# Fitting an antibody to VapC4, step by step

The target is the ribonuclease VapC4 from Mycobacterium tuberculosis: MNVRRALADTSVFIGIEATRFDPDRFAGYEWGVSVVTLGELRLGVLQASGPEAAARRLSTYQLAQRFEPLGIDEAVSEAWALLVSKLRAAKLRVPINDSWIAATAVAHGIAILTQDNDYAAMPDVEVITI

The starting binder is an antibody Fv: VH: EVQLVQSGAEVKKPGSSVKVSCKASGYTFTPPYISWVRQAPGQGLEWMGVINIRRGITNYAQKFQGRVTITADESTSTAYMELSSLRSEDTAVYYCARNRDRWPPSLAYWGQGTLVTVSS VL: NFMLTQPHSVSESPGKTVTISCTRSSGSIGDHLVQWYQQRPGSAPTTVIYENNKRPSGVPDRFSGSIDSSSNSASLTISGLKTEDEADYYCQSLLLIKFALVFGGGTKLTVL

Predicted complex (target, then binder):
Amino acid sequence: MNVRRALADTSVFIGIEATRFDPDRFAGYEWGVSVVTLGELRLGVLQASGPEAAARRLSTYQLAQRFEPLGIDEAVSEAWALLVSKLRAAKLRVPINDSWIAATAVAHGIAILTQDNDYAAMPDVEVITI
Amino acid sequence: EVQLVQSGAEVKKPGSSVKVSCKASGYTFTPPYISWVRQAPGQGLEWMGVINIRRGITNYAQKFQGRVTITADESTSTAYMELSSLRSEDTAVYYCARNRDRWPPSLAYWGQGTLVTVSS
Amino acid sequence: NFMLTQPHSVSESPGKTVTISCTRSSGSIGDHLVQWYQQRPGSAPTTVIYENNKRPSGVPDRFSGSIDSSSNSASLTISGLKTEDEADYYCQSLLLIKFALVFGGGTKLTVL
């Protein structure tokens, strides 16, 4: 069976929390999640103002934890270096966390599922904008 | 072909607990999801929860949160579902099912079912 | 959260064609993996369609599945009806936000 995989970025989980889109439209992909995204979502829990916001963000973080975590190994680091080199040669801004998330997707040969434009300029990255 | 064999029928009193086992046999199984589904007499199918047996991560239907515990022993290829604080409306056939491929969590292979009767 | 609505019952004569609908109440059905299960009395369910329109090995090609985006529904179609097709049929989809499986209410198919 040919399963199509995608890396859901931080904006996807924030968008789910904010009810900005229907995530079931993309249930046909096997979602992965970068450890960088898990870190960003956990930070959102720790920085929440008050118990209602903390609970909402914890729920979002716990949802993300149910998907396959993809770490940063040597293949991801090599993809990152190449990606950043190309962006710098093009004199483009390199958002650090997005670059690591993109490198994770490149190293695994999967698309990024995102609400953001930040990946559009990144070479070799397949982007699914929601 | 994967076979799922469940433990036998049980009769329980209200307030007690039941633990149903589900053992996989046959072909080596790579898809990690085992779900539990129940069916009360004359009623439809009701999803209770799922476990990813490789990661030990569970998710439960809200209706059963706090009463259901799903566990697995990967070394024996066995999953367990325990339902506590039993009531008469918990009388049902309980099924385990395993997914076809690594995604999605689906019900490709079903156990034979375990009747749990809750009565005084 | 969404519901999957099926007709309570359908009936048709042997040799004819029947279609069982499964309508999603909110959000789009078109991007979801819909499964269809057959359950004969006293037996566990078995899969007849997975991933919208795929048949497991051993399921006759007279069973087919489809999606209709305009009505936000999935359909199970059984052609050349046989008396052994008399069963309950359930659709099922994934609710990703809850990491949960959602069943339709089931349809009793009578073959007369």
């Amino acid at each position: 069976m040919n399963v199509r995989r995608a890396l859901a970025d931080t904006s996807v989980f924030i968008g789910i929390e904010a009810t900005r889109f229907d995530p079931d439209r993309f249930a046909g992909y096997e979602w992965g999640v970068s450890v960088v995204t898990l870190g960003e979502l956990r930070l959102g829990v720790l920085q929440a103002s008050g118990p209602e916001a903390a609970a909402r963000r914890l729920s979002t973080y716990q949802l993300a934890q149910r998907f396959e975590p993809l770490g940063i190994d040597e293949a991801v680091s090599e993809a990152w270096a190449l990606l950043v080199s190309k962006l710098r040669a093009a004199k483009l801004r390199v958002p650090i966390n997005d670059s690591w998330i993109a490198a994770t997707a490149v190293a695994h040969g999967i698309a990024i599922l995102t609400q953001d434009n930040d990946y559009a300029a990144m070479p070799d990255v397949e982007v699914i904008t929601i | 072909e994967v076979q799922l064999v469940q433990s036998g029928a049980e009769v329980k009193k209200p307030g007690s607990s039941v633990k149903v086992s589900c053992k996989a046999s046959g072909y080596t199984f790579t898809p990690p999801y085992i779900s539990w589904v129940r069916q009360a007499p004359g009623q439809g199918l009701e999803w209770m929860g799922v476990i990813n047996i490789r990661r030990g991560i569970t998710n439960y239907a809200q209706k059963f949160q706090g009463r259901v515990t799903i566990t697995a022993d990967e070394s024996t290829s066995t999953a367990y579902m325990e339902l506590s604080s039993l009531r008469s409306e918990d009388t049902a056939v309980y099924y385990c099912a395993r997914n076809r491929d690594r995604w999605p969590p689906s019900l490709a292979y079903w156990g034979q079912g375990t009747l749990v009767t809750v009565s005084s | 959260n969404f519901m999957l609505t099926q007709p309570h019952s359908v009936s048709e004569s042997p040799g004819k064609t029947v279609t069982i609908s499964c309508t999603r109440s909110s959000g789009s059905i078109g991007d979801h993996l819909v499964q269809w299960y057959q359950q004969r009395p006293g037996s566990a369910p078995t899969t007849v369609i997975y991933e919208n329109n795929k048949r497991p090995s051993g399921v006759p090609d007279r069973f087919s599945g489809s999606i209709d985006s305009s009505s936000n529904s999935a359909s199970l179609t059984i052609s050349g009806l046989k008396t052994e097709d008399e069963a309950d049929y359930y659709c099922q989809s994934l609710l990703l936000i809850k990491f949960a499986l959602v069943f339709g209410g089931g349809t009793k198919l009578t073959v007369l």

The site combines charged and polar residues on helices (D24, R25, Q65, R66) and strands (R5, E30, E68) with nonpolar ones such as V3, P23, W31 and F67. Antibody residues carry a VH or VL prefix, and unprefixed residues belong to the target. Numbering is sequential along each chain.

All structures and outcomes here are computed, not measured in the lab. Each step mutates the parent sequence, meaning the best design so far.

## 1. What does VH N59Y + VH D101M + VL E51F + VL K54I do?

It gives a predicted loss. In CDR-H2, VH Y59 keeps the asparagine's hydrogen bond to R66 and adds one to the Q62 backbone. VH M101 now rests against M1 and VL F51 against V3, while VL I54 largely gives up the lysine's contact with M1. These mostly added contacts do not explain the loss.

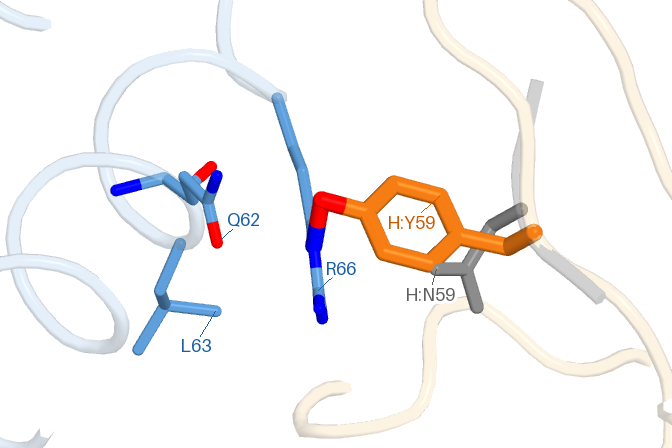
VH N59Y beside Q62, L63 and R66, with the old side chain gray, the new one orange and target residues blue. Each close-up shows one of several predicted models, with close polar atoms joined by dashes; only those that persist from model to model count as bonds in the text.

## 2. How does VH D101S + VL I97S fare?

The pair scores above the start and becomes the parent sequence. In CDR-L3, VL I97 lies against I16 and P23, whereas the serine only brushes P23, D24 and L63. VH position 101 has no lasting contact either way, but its CDR-H3 neighbor VH R102 gains a salt bridge to E68. A small polar residue may suit the surroundings of D24, though this step cannot separate the mutations.

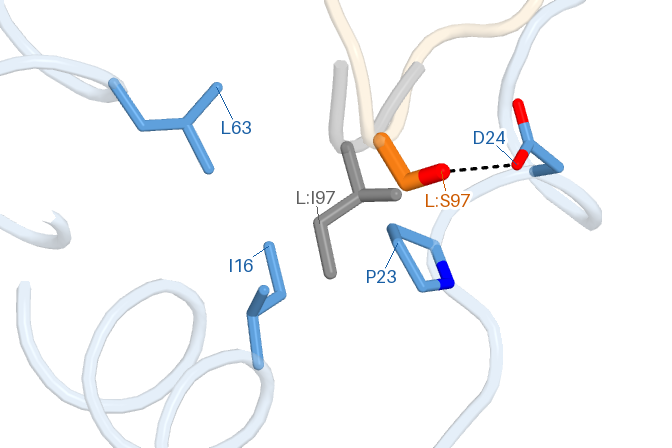
VL I97S with I16, P23, D24 and L63.

## 3. What comes of VH R55M + VH N59Y + VL D31W + VL L33Y?

The predicted loss is large. The variant cannot be placed reliably on the target, so its contacts are unknown. In the parent sequence, VH R55 hydrogen-bonds to the Q65 and F67 backbone, which a methionine side chain cannot reproduce. VL D31 and VL L33 in CDR-L1 sit against G28, where aromatic rings might be too bulky.

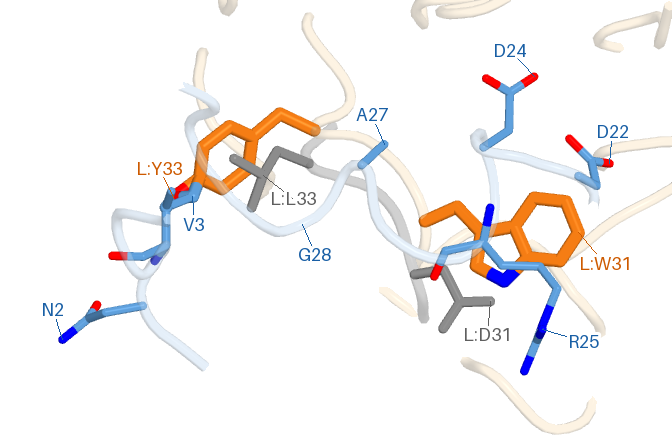
VL D31W + VL L33Y with target residues including V3, R25 and G28.

## 4. What about VH T58Q + VH R102E + VL D31V + VL K54Y?

This set scores far below the parent sequence. VH R102E replaces salt bridges to E30 and E68 with a negative charge near both, a plausible cause, and VH N59 loses its hydrogen bond to R66. VL V31 preserves the aspartate's contacts. A backbone bond from VH Q58 to R66 and contact between VL Y54 and N2 do not compensate.

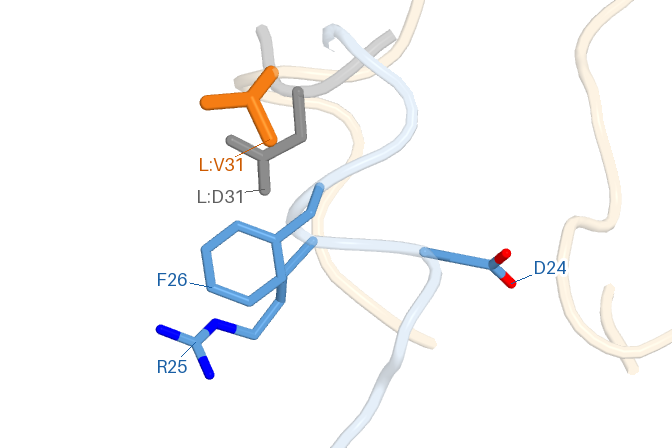
VL D31V near D24, R25 and F26.

## 5. What happens with VL L33G alone?

A large predicted loss follows. The leucine lies against V3 and G28, while glycine, with no side chain, only grazes A27. Nearby, VL D31 also loses contact with R25. The leucine's nonpolar bulk probably helps seat CDR-L1.

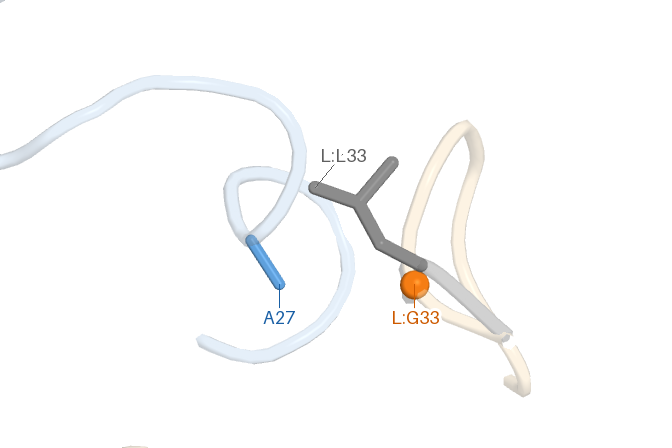
VL L33G near A27, with the old binder overlaid on the new pose.

## 6. Where does VH T58Q + VL D31L + VL H32I + VL K54W land?

It lands far below the parent sequence. The new CDR-L1 residues still touch D24 and R25, but the hydrogen bonds from VL D31 and VL H32 to the G28 and D24 backbone disappear, and VL L33 leaves V3. VH Q58 bonds to R66 through its backbone, and VL W54 meets N2. A poorly seated CDR-L1 may again contribute.

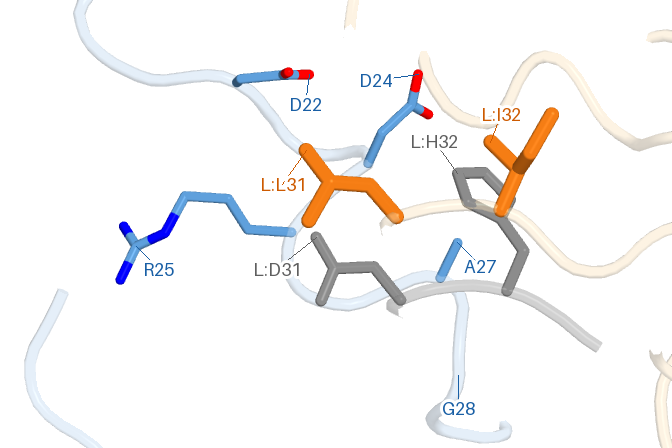
VL D31L + VL H32I with D22, D24, R25, A27 and G28.

## 7. What is the effect of VH R102I?

The result is a predicted loss. Isoleucine touches E30 but cannot form the arginine's salt bridges to E30 and E68. In this version of CDR-H3, those bridges seem to outweigh the cost of a positive charge near R5.

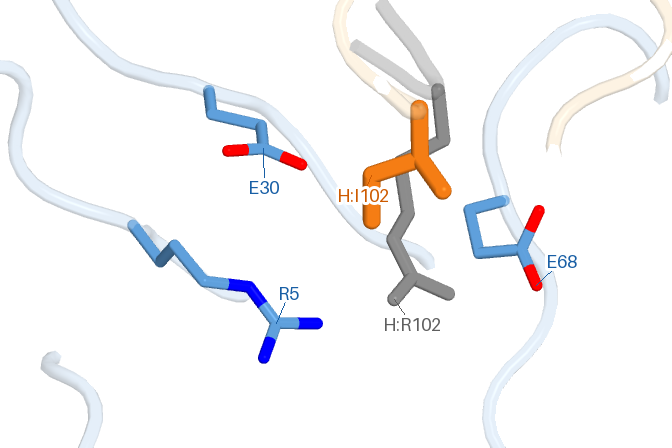
VH R102I among R5, E30 and E68.

## 8. Does VH S101D matter?

The prediction is essentially unchanged, and the serine stays. Neither residue holds a lasting contact with the target. Since this undoes half of step 2, it points to VL I97S as the likelier source of that gain.

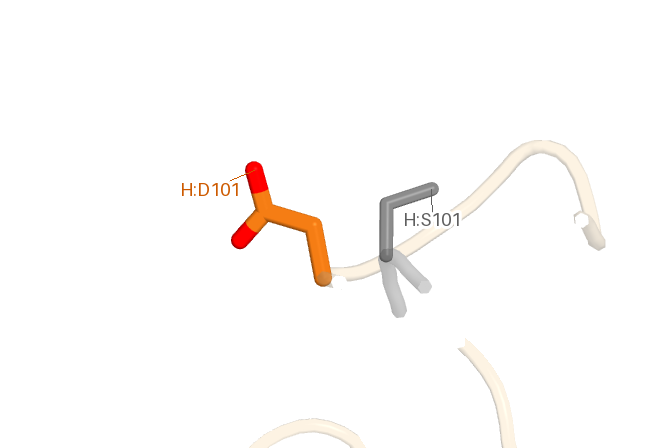
VH S101D, with no target residue close enough to draw.

## 9. How does VH W103F + VH P105T compare?

It scores about level with the parent sequence and is not kept. In CDR-H3, VH W103 only skims E30, whereas phenylalanine settles against E30, W31 and F67. VH position 105 stays out of steady contact, and VH P104 leaves E30. The new packing brings no clear net benefit.

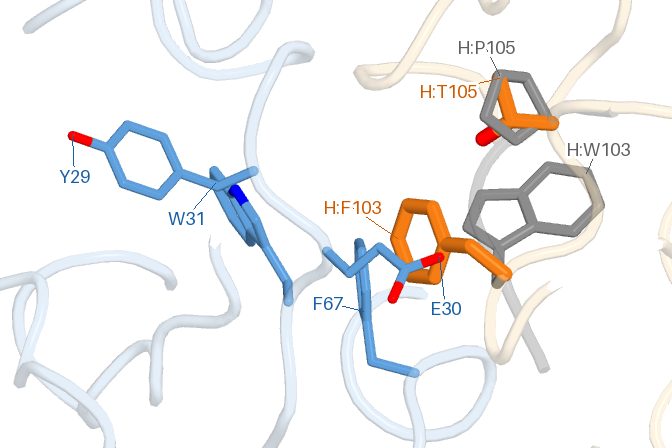
VH W103F + VH P105T with Y29, E30, W31 and F67.

## 10. What does VH S101D + VH R102I + VH P104F + VL S97L bring?

It is roughly a tie, so the parent sequence stands. The salt bridges of VH R102 go, but VH I102 meets E68 and VH D101 pairs with R5. VH F104 lacks the proline's contact with E30. VL L97 reaches P23, while VL L96 loses its backbone bond to D24. These exchanges appear to cancel.

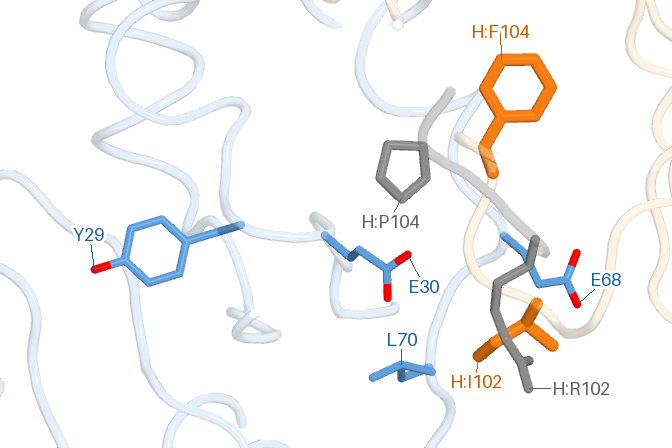
VH R102I + VH P104F with Y29, E30, E68 and L70.

## 11. And VH R102I + VH W103F?

Together they score below the parent sequence. VH F103 spreads over R5, E30, W31 and G32, but VH I102 hardly reaches E68 and L70. The ring's packing apparently does not make up for the missing salt bridges.

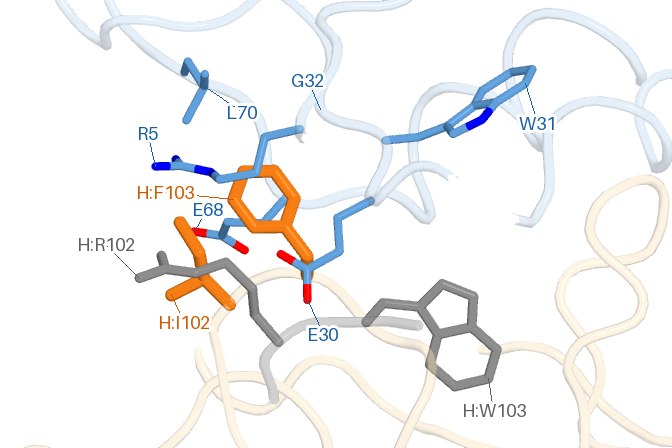
VH R102I + VH W103F with R5, E30, W31, G32, E68 and L70.

## 12. What follows from VH Y33F + VH R102I + VH P104F + VL H32S?

This is a predicted gain, and all four mutations carry forward. In CDR-H1, VH F33 trades the tyrosine's hydrogen bond to the R66 backbone for contact with E68. VH I102 and VH P32 also lie against E68, while VH N52 hydrogen-bonds to it and VH R54 supplies a salt bridge. VH F104 retains contact with E30, and VL S32 gives up the histidine's bond to the D24 backbone.

VH R102I, a loss by itself, may be tolerated here because CDR-H2 takes over pairing with the charge of E68. No single mutation can be credited.

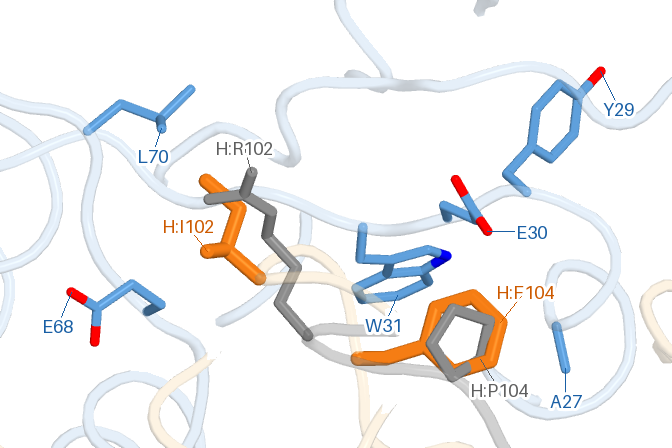
VH R102I + VH P104F with target residues including E30, W31 and E68.

## 13. How does VH R54K + VL S97I turn out?

It scores below the new parent sequence. Lysine keeps the positive charge but not the salt bridge to E68, and VH P32 and VH F33 lose that residue too. VL I97 touches P23 and retains the backbone bond to D24, but lacks the side-chain bond that serine now makes there. Either lost polar contact could matter.

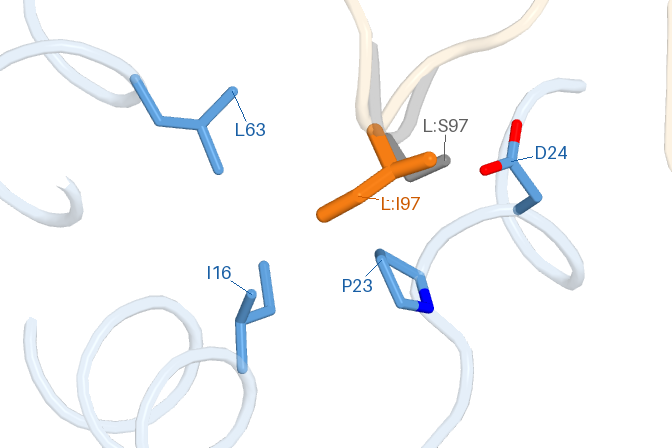
VL S97I with I16, P23, D24 and L63.

## 14. What does VH F33I change?

It produces a predicted loss. The phenylalanine lies against E68, whereas isoleucine finds no steady partner, and VH N52 loses its hydrogen bond to E68. The ring probably offers reach that the shorter, branched side chain lacks.

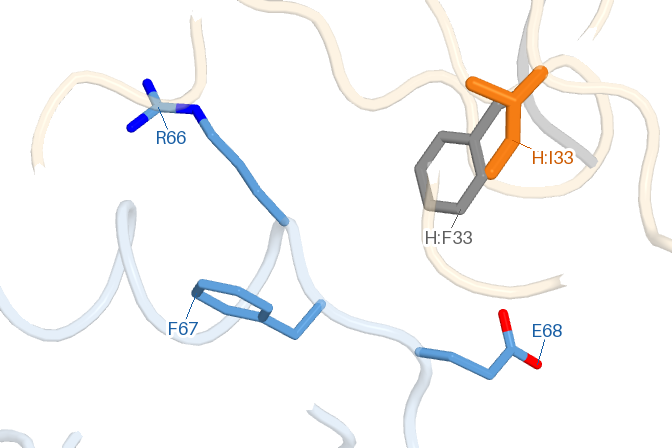
VH F33I beside R66, F67 and E68.

## 15. What about VH W103F by itself?

It scores slightly above the parent sequence and is kept. The tryptophan now contacts R5, E30, W31, G32, L70 and I110. Phenylalanine retains only R5, E30 and W31, but VH P105 and VL L33 gain contact with E30. The smaller ring may let them approach more closely.

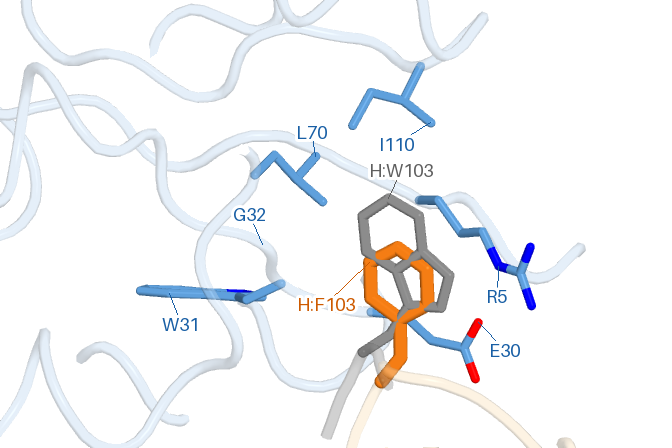
VH W103F with R5, E30, W31, G32, L70 and I110.

## 16. Where does VH I34L + VH I53T + VH P105T + VL K98Q lead?

It leads to a predicted gain, and the set is adopted. VH T105 keeps the proline's contact with E30 and adds a hydrogen bond, while the other mutated positions have no steady target contact before or after. That bond is a plausible contributor, though it is not isolated. In step 9, on a different background, the same threonine makes no such bond.

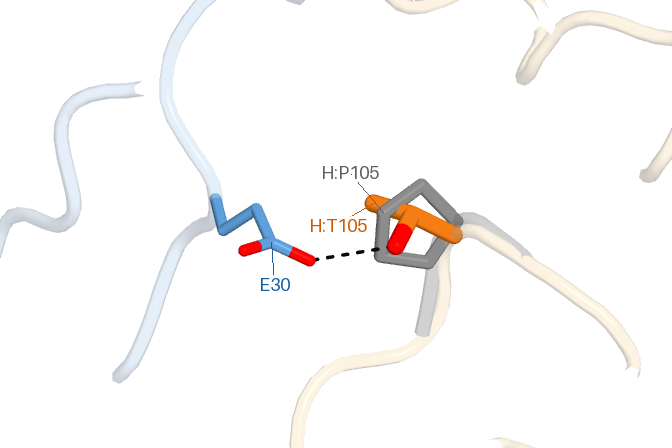
VH P105T next to E30.

## What does this target want from a binder?

The best design overall comes from step 16 and scores far above the start, with a confidently predicted interface. It combines the mutations of steps 2, 12, 15 and 16: VH: EVQLVQSGAEVKKPGSSVKVSCKASGYTFTPPFLSWVRQAPGQGLEWMGVINTRRGITNYAQKFQGRVTITADESTSTAYMELSSLRSEDTAVYYCARNRSIFFTSLAYWGQGTLVTVSS VL: NFMLTQPHSVSESPGKTVTISCTRSSGSIGDSLVQWYQQRPGSAPTTVIYENNKRPSGVPDRFSGSIDSSSNSASLTISGLKTEDEADYYCQSLLLSQFALVFGGGTKLTVL

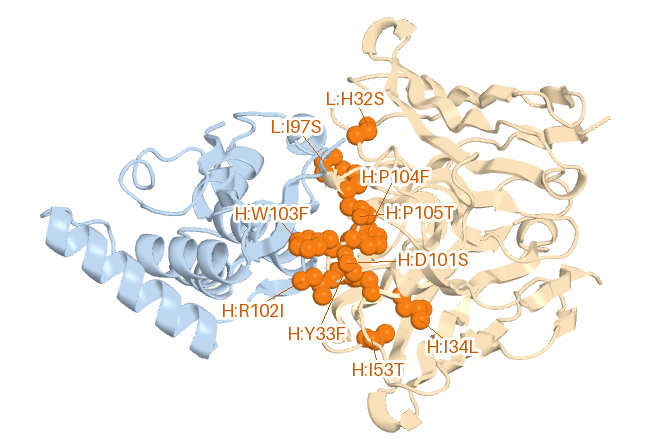
The final complex, with the target pale blue, the binder pale orange and side chains that differ from the start as orange spheres.

The predictions favor giving the target's glutamates both packing and polar partners. E68 takes an aromatic ring at VH 33 and an isoleucine at VH 102, along with VH N52 and VH R54. E30 takes phenylalanine at VH 103 and a hydrogen-bonding threonine at VH 105. Along Q65 to F67, VH R55 and VH N59 supply hydrogen bonds.

On the light chain, the favored design sets nonpolar VL L33 against V3 and G28, VL L96 against P23, W31 and F67, and VL F99 against R66 and F67. Small, polar VL S97 bonds to D24, and the backbone of VL D31 pairs with that of A27 and G28.

The predictions disfavor glycine at VL 33, isoleucine at VH 33, and removing VH R102 without a salt bridge elsewhere to compensate. Combinations that put an acid at VH 102 or a hydrophobic residue at VL 31 also fare poorly, although their individual effects remain unresolved.